Tuning a minibinder against an HPt domain

The starting design is an 82-residue minibinder that lays two helices against a mostly helical face of its target, a histidine-containing phosphotransfer (HPt) domain-containing protein from Chitinophagaceae. All structures and binding effects here come from computation, not from measurement.

Target sequence: MAGTNNYDLSLLEQLDDKSALLDVLDLFLKDTPEQVRQLALSTRAGEWESVSELAHKLKGSLSMLQAKSLVNQLASIEKTAKSAEDKTPIAGWVVEVEATFEVFRAELTKEVNMIRKEIG

Starting binder sequence: MSEREKLELQLRQQKALYAPFKEWYFNTLEELRRLDEAGKEGKVSEEEYKKKRKEIKRKLRIIARAMRLPKKVIRRLKEELQ

Folding the sequences together gives this model.
Amino acid sequence: MAGTNNYDLSLLEQLDDKSALLDVLDLFLKDTPEQVRQLALSTRAGEWESVSELAHKLKGSLSMLQAKSLVNQLASIEKTAKSAEDKTPIAGWVVEVEATFEVFRAELTKEVNMIRKEIG
Amino acid sequence: MSEREKLELQLRQQKALYAPFKEWYFNTLEELRRLDEAGKEGKVSEEEYKKKRKEIKRKLRIIARAMRLPKKVIRRLKEELQ
């Protein structure tokens, strides 16, 4: 199974421990949906410091998986929440992140299940 | 490329692998500190506090395990470059 254009595990595969890799991916899949939900809630509430912090955290986590589309979107959100006068674009970008994240989450979950099956 | 330049490239690559794990570990430590403060202030039940603390400590162990190899490689490369 090859990776998808939504992520690439080649960086994490350098860990040279499949059990450690799976534990890391399981933690990632457990934590990130709540962070995306909180990003959306904070955006709706106009809590821009929280938006910037959540976008920064998600960007760091998703960079490990080389999820370039999500990383680029989160970088724009983080920068605009920190420093732009006009915050209006953020809401639309967060909607895009939510949609892209759900596709990514489904694909990564399938990959994790495949790796676990291979280990046996 | 010289041998020194090859070692410097390897060091940069290993730091790029290590840095996001280090940041994730630090953020997880911050979660633990906030939970401990909430517990001291009575903002969470004792039962919920113990459960969440155990989960965060497990998460720290998993991240630390993943960091072990790149941390060793970085140390060795820095020693070779001295």

From the binder's first helix, L17, P20, F21 and W24 cover a hydrophobic patch made of target L11, L12, L15, V24, L27 and M64, while binder E23 hydrogen-bonds to target H56. The second helix contributes K59, I62, R65 and A66, which meet part of that patch and the aspartates around it. Each step mutates the binder and is compared with the incumbent, the best design so far.

If we try K59→E, what should we anticipate for binding? A predicted decline. Both side chains lie against target L27, but lysine forms a salt bridge with target D31, whereas glutamate puts a negative charge beside it. Trading attraction for repulsion is the likely cause, though binder E23 also loses its hydrogen bond to target H56. We keep the lysine.

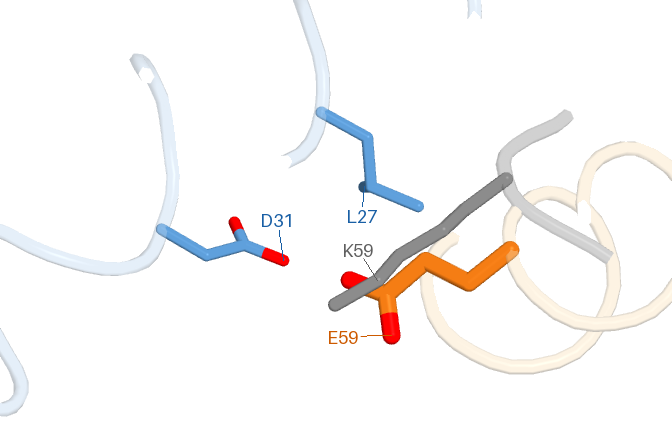
K59→E beside target L27 and D31, with the old side chain gray, the new one orange and target residues blue. These views use one predicted model apiece and draw its polar contacts as dashes; the description keeps to bonds found in a majority of the models.

Does the R65→Y variant lose affinity for the target? No, predicted affinity is about preserved. Arginine forms salt bridges with target D17 and D23 and rests on target A20, and tyrosine keeps only the A20 contact. Those bridges may be worth little because water competes for charged groups. With nothing gained, the incumbent stays.

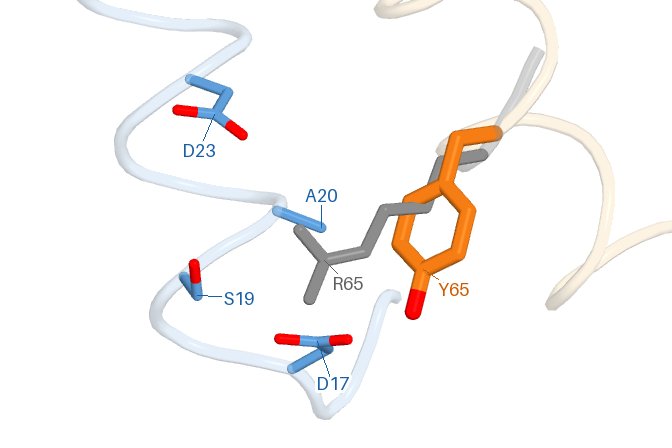
R65→Y with target D17, S19, A20 and D23.

Is I62→F likely to hurt the interaction? Yes, the prediction is much worse. Isoleucine, on the second helix, nestles against target D23, V24 and L27. With phenylalanine the binder cannot be placed reliably, so we have no new contacts to read. A rigid ring may simply fit this spot badly.

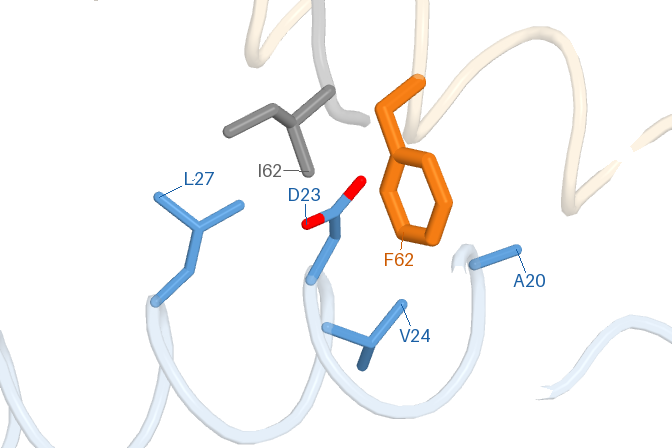
I62→F with target A20, D23, V24 and L27.

What would you expect from I62→L? A large decline in predicted binding. Leucine matches isoleucine in size and is similarly hydrophobic, but it branches one carbon farther from the backbone. The modelled complex again becomes uncertain, which suggests that shape matters against target V24 and L27.

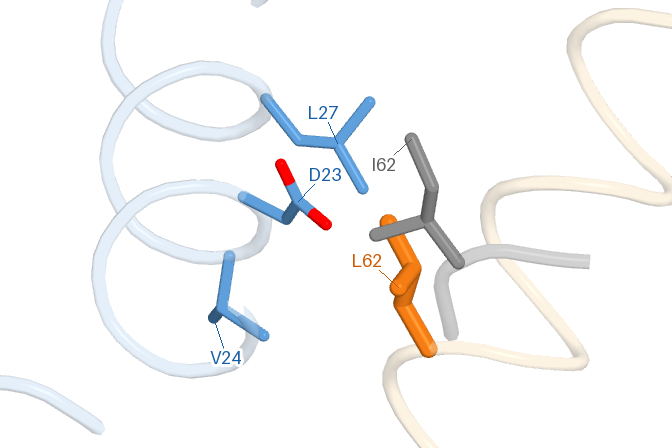
I62→L with target D23, V24 and L27.

Does I62→N cost affinity? Yes, a loss is predicted, though a milder one than with leucine. No dependable binding arrangement emerges here either. A polar amide is presumably a poor partner for target V24 and L27, but the contacts cannot tell us why it fares less badly than leucine.

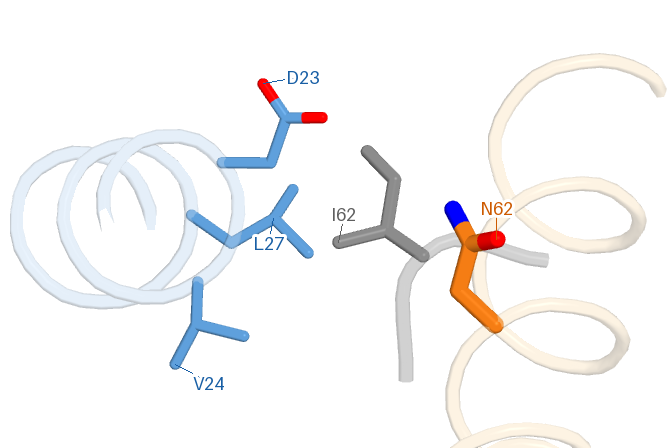
I62→N, with the variant laid onto the earlier design's pose, beside target D23, V24 and L27.

Would F21→R harm the interaction? Yes, it is predicted to do great harm. This first-helix phenylalanine sits among target L12, L15, V24 and M64, and with arginine the binder finds no convincing position. Forcing a charge into such oily surroundings probably strips it of water and offers nothing in return. We keep the phenylalanine.

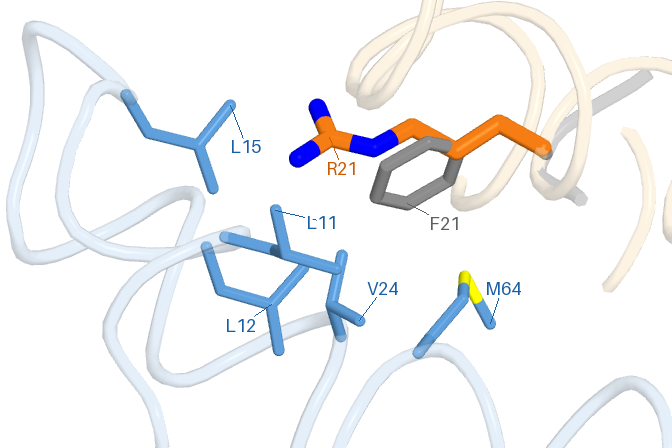
F21→R with target L11, L12, L15, V24 and M64.

Suppose we try I62→A: what happens to binding? It is predicted to fall sharply. Alanine's methyl group is probably too short to reach across target D23, V24 and L27 as isoleucine does, and the binder's placement is once more in doubt. Excess bulk therefore cannot be the whole difficulty at this position.

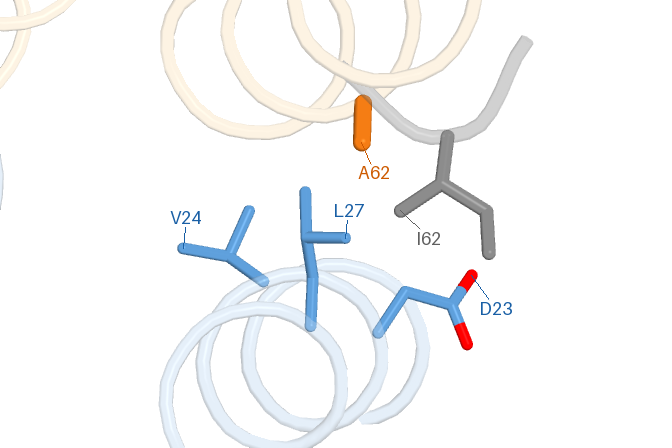
I62→A with target D23, V24 and L27.

Does the A66→L variant give up affinity? Yes, computed affinity drops. Alanine, on the second helix, sits against target L15, whereas leucine meets target A20 and V24. Binder W24 and I62 both lose their contact with target V24, and binder E23 loses its hydrogen bond to target H56. The larger side chain seems to crowd out its neighbors, so alanine stays.

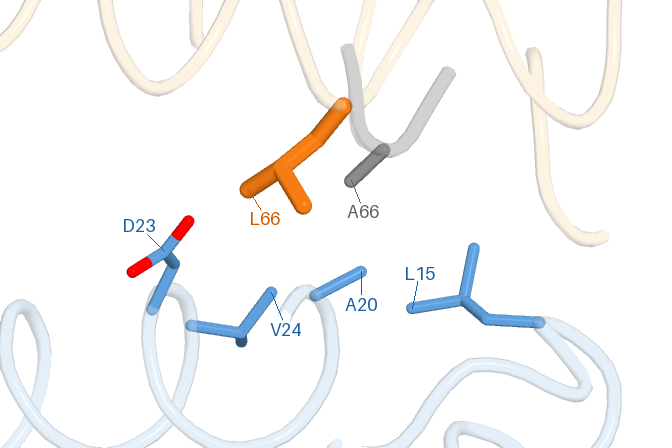
A66→L with target L15, A20, D23 and V24.

Is I62→R likely to weaken the interaction? Yes, it is predicted to weaken it. Arginine keeps the contact with target L27 and forms salt bridges with target D23 and D26, but leaves target V24. Binder W24 also comes off target V24, and binder A66 off target L15, while binder L17 gains target L12 and M64 and binder N27 reaches target K57. The new contacts apparently do not repay the lost packing, and isoleucine remains.

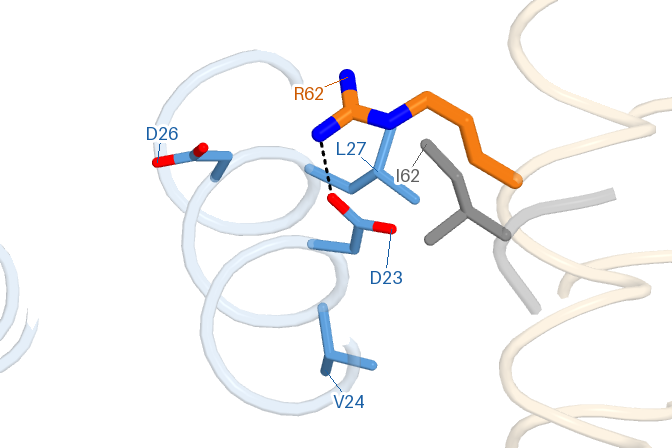
I62→R with target D23, V24, D26 and L27.

What outcome would you anticipate for I62→W? A steep decline in modelled binding. No trustworthy arrangement of the complex is found. Tryptophan's broad double ring is plausibly too much for the space that isoleucine fills against target D23, V24 and L27.

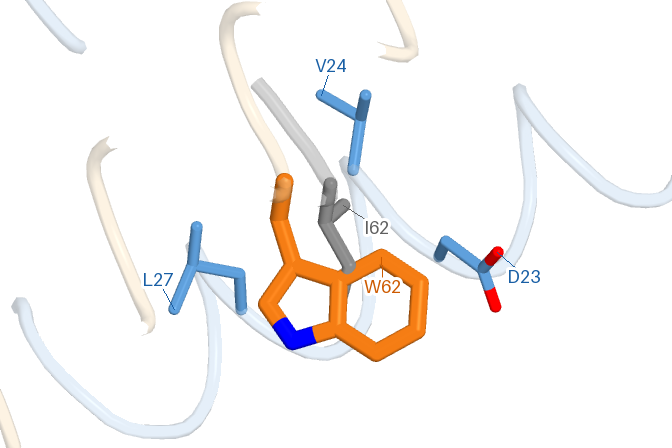
I62→W with target D23, V24 and L27.

Does I62→M lose affinity? Yes, a large loss is predicted. Methionine is hydrophobic and flexible, yet it too leaves the binder's position unresolved. Taken together, the substitutions suggest that target V24 and L27 suit isoleucine's particular compact, branched shape. The starting design is still the incumbent.

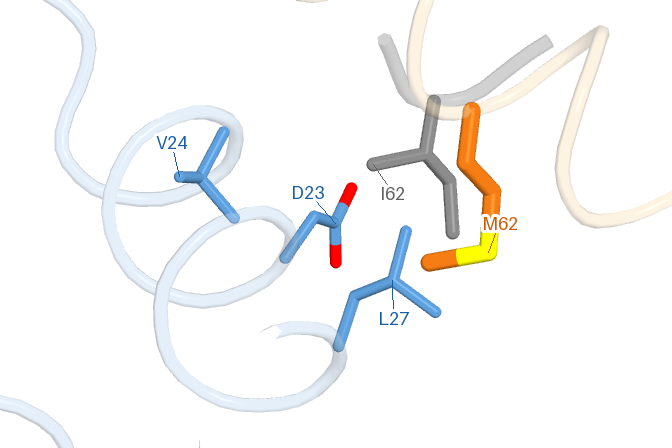
I62→M with target D23, V24 and L27.

Is P20→L likely to hurt the interaction? No, it is predicted to help greatly. Proline, in the first helix, touches only target M64, while leucine extends over target G60 and S63 as well. Binder L17 gains target L12 and M64, and binder L69 gains target L15, although binder F21 lets go of target L12 and binder A66 eases off target L15.

Glycine has no side chain, so target G60 probably leaves room for leucine to fill. Replacing proline also restores a backbone NH, which may steady the helix; this step cannot separate the two effects. The L20 design becomes the incumbent.

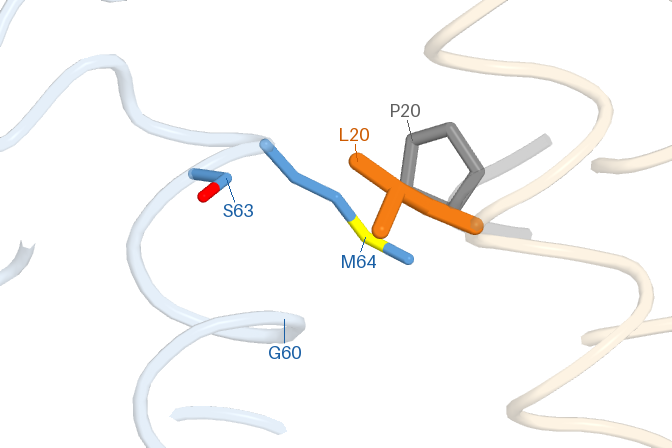
P20→L with target G60, S63 and M64.

If we now try P70→A, what should we anticipate? A large predicted improvement. Proline, in the second helix, rests on target L15, which alanine only grazes. Meanwhile binder F21 regains target L12 and gives up target V24. These contacts do not explain so large a gain, and one possibility is that the backbone settles better without proline's constraint. We carry A70 forward with L20 as the new incumbent.

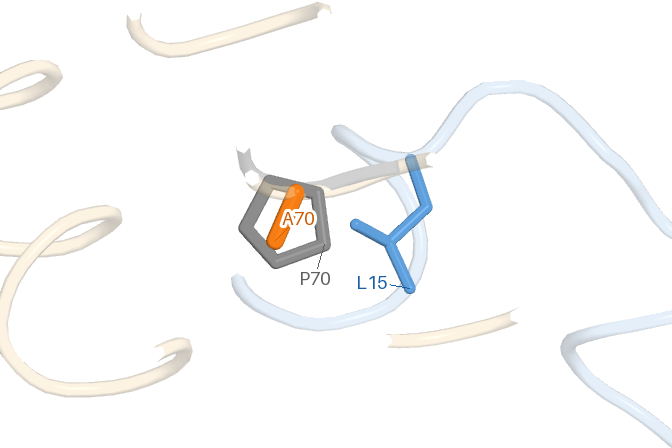
P70→A with target L15.

Does the Q10→D variant lose affinity? No, the prediction hardly moves. Glutamine and aspartate alike only brush target Q14. This first-helix position seems too peripheral for a shorter, charged side chain to matter, and the incumbent keeps its glutamine.

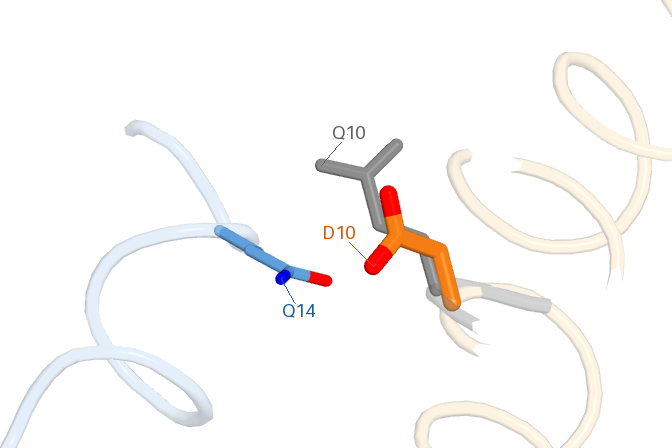
Q10→D with target Q14.

Would A70→I damage the interaction? No, it is expected to stay about the same. Isoleucine turns alanine's faint contact with target L15 into real packing, and binder V73 joins it there. Binder F21, however, trades target L15 for target V24. The hydrophobic contact may be redistributed more than increased, and alanine stays.

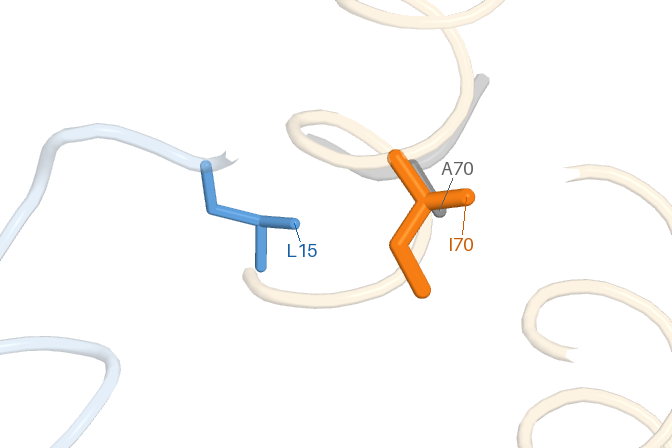
A70→I with target L15.

What would you expect of R65→N? Essentially no change in predicted binding. In the incumbent, arginine forms a salt bridge with target D17, while the shorter, neutral asparagine just skims target A20. As with tyrosine, the positive charge looks dispensable here. With no advantage to the swap, arginine remains.

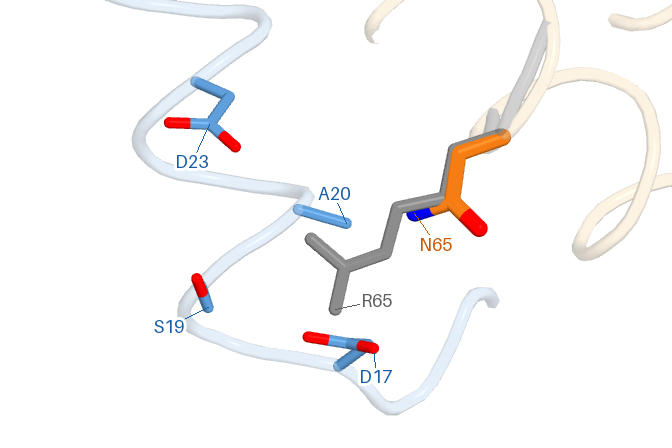
R65→N with target D17, S19, A20 and D23.

Does F21→I sacrifice affinity? No, computed affinity is roughly preserved. Phenylalanine lies against target L12, L15 and M64, whereas isoleucine makes only slight contact with M64, so the contacts do not explain this tolerance. The position may need nonpolar character more than a ring, though arginine was tested before L20 and A70 were present. The incumbent keeps F21.

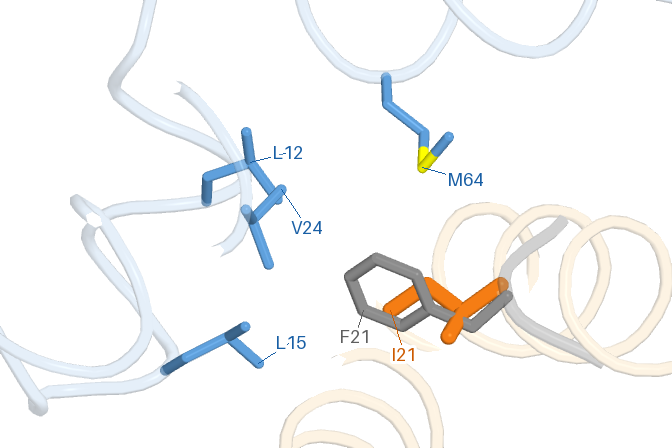
F21→I with target L12, L15, V24 and M64.

Is A66→S likely to hurt? No, the modelled interaction stays much as it is. Alanine now lies only lightly against target L15 and V24. Serine does likewise and also grazes target A20, while binder F21 picks up target V24. Set beside the leucine result, this suggests that small size matters more here than polarity. Alanine is retained.

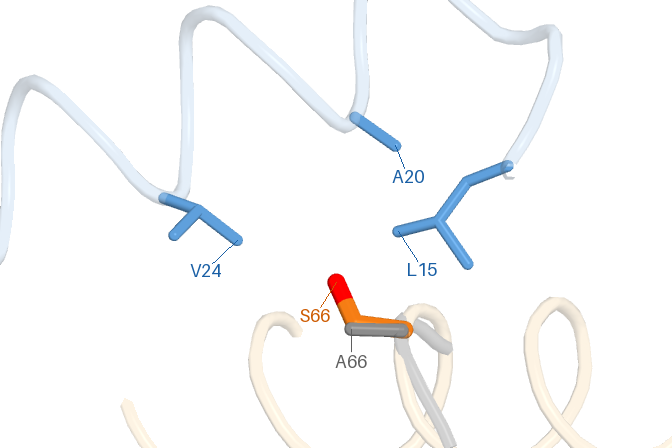
A66→S with target L15, A20 and V24.

And if we try A70→V, what should we anticipate? Essentially no predicted change. Valine sits more fully against target L15 than alanine does, and binder F21 again exchanges target L15 for target V24. Since alanine, isoleucine and valine perform alike, the earlier gain probably comes from removing proline. The incumbent stands.

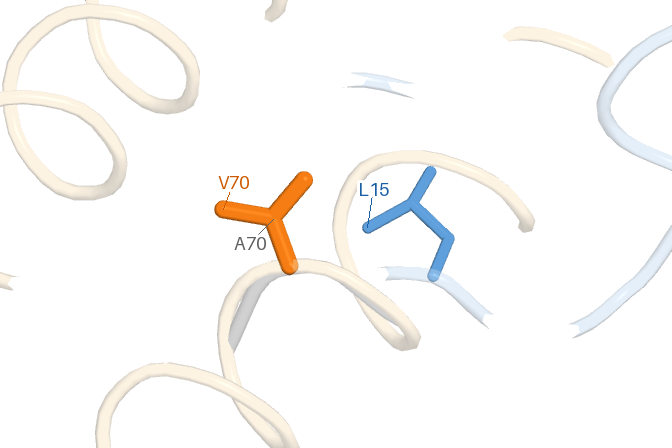
A70→V with target L15.

The best design overall carries P20→L and P70→A. It is predicted to bind far better than the start, and its interface is modelled with confidence.

Final binder sequence: MSEREKLELQLRQQKALYALFKEWYFNTLEELRRLDEAGKEGKVSEEEYKKKRKEIKRKLRIIARAMRLAKKVIRRLKEELQ

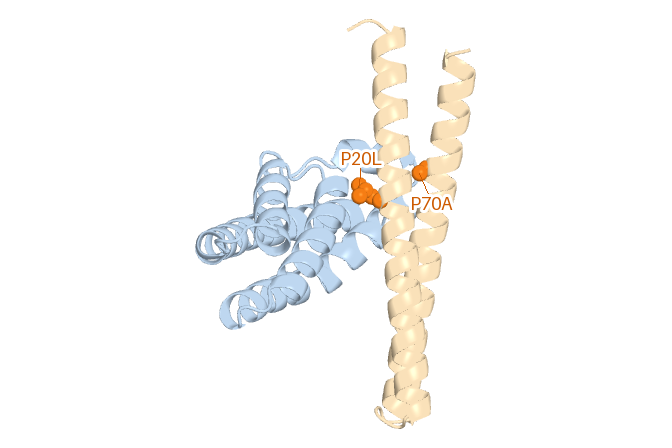
The whole final complex, with the target pale blue, the binder pale orange and the side chains that differ from the start as orange spheres.

So what does this target want from a binder? The predictions favor nonpolar coverage of target L11, L12, L15, V24, L27 and M64, supplied by binder L17, F21, W24, I62 and L69, together with a leucine at binder position 20 reaching over target G60 and S63. Position 62 is the most exacting of those tested, with isoleucine outperforming every replacement tried. Position 21 accepts phenylalanine or isoleucine, position 66 favors a small residue such as alanine or serine, and position 70 takes alanine, valine or isoleucine.

Among the polar contacts, the predictions favor keeping binder K59 opposite target D31, while binder positions 10 and 65 tolerate the changes tried. The hydrogen bonds from binder E23 to target H56, and from binder Q14 to target Q14 and the backbone of target L11, are present in the final model but not tested directly. What the predictions advise against is proline at binder positions 20 and 70, a negative charge at 59, arginine at 21, a side chain as large as leucine at 66, and giving up the isoleucine at 62.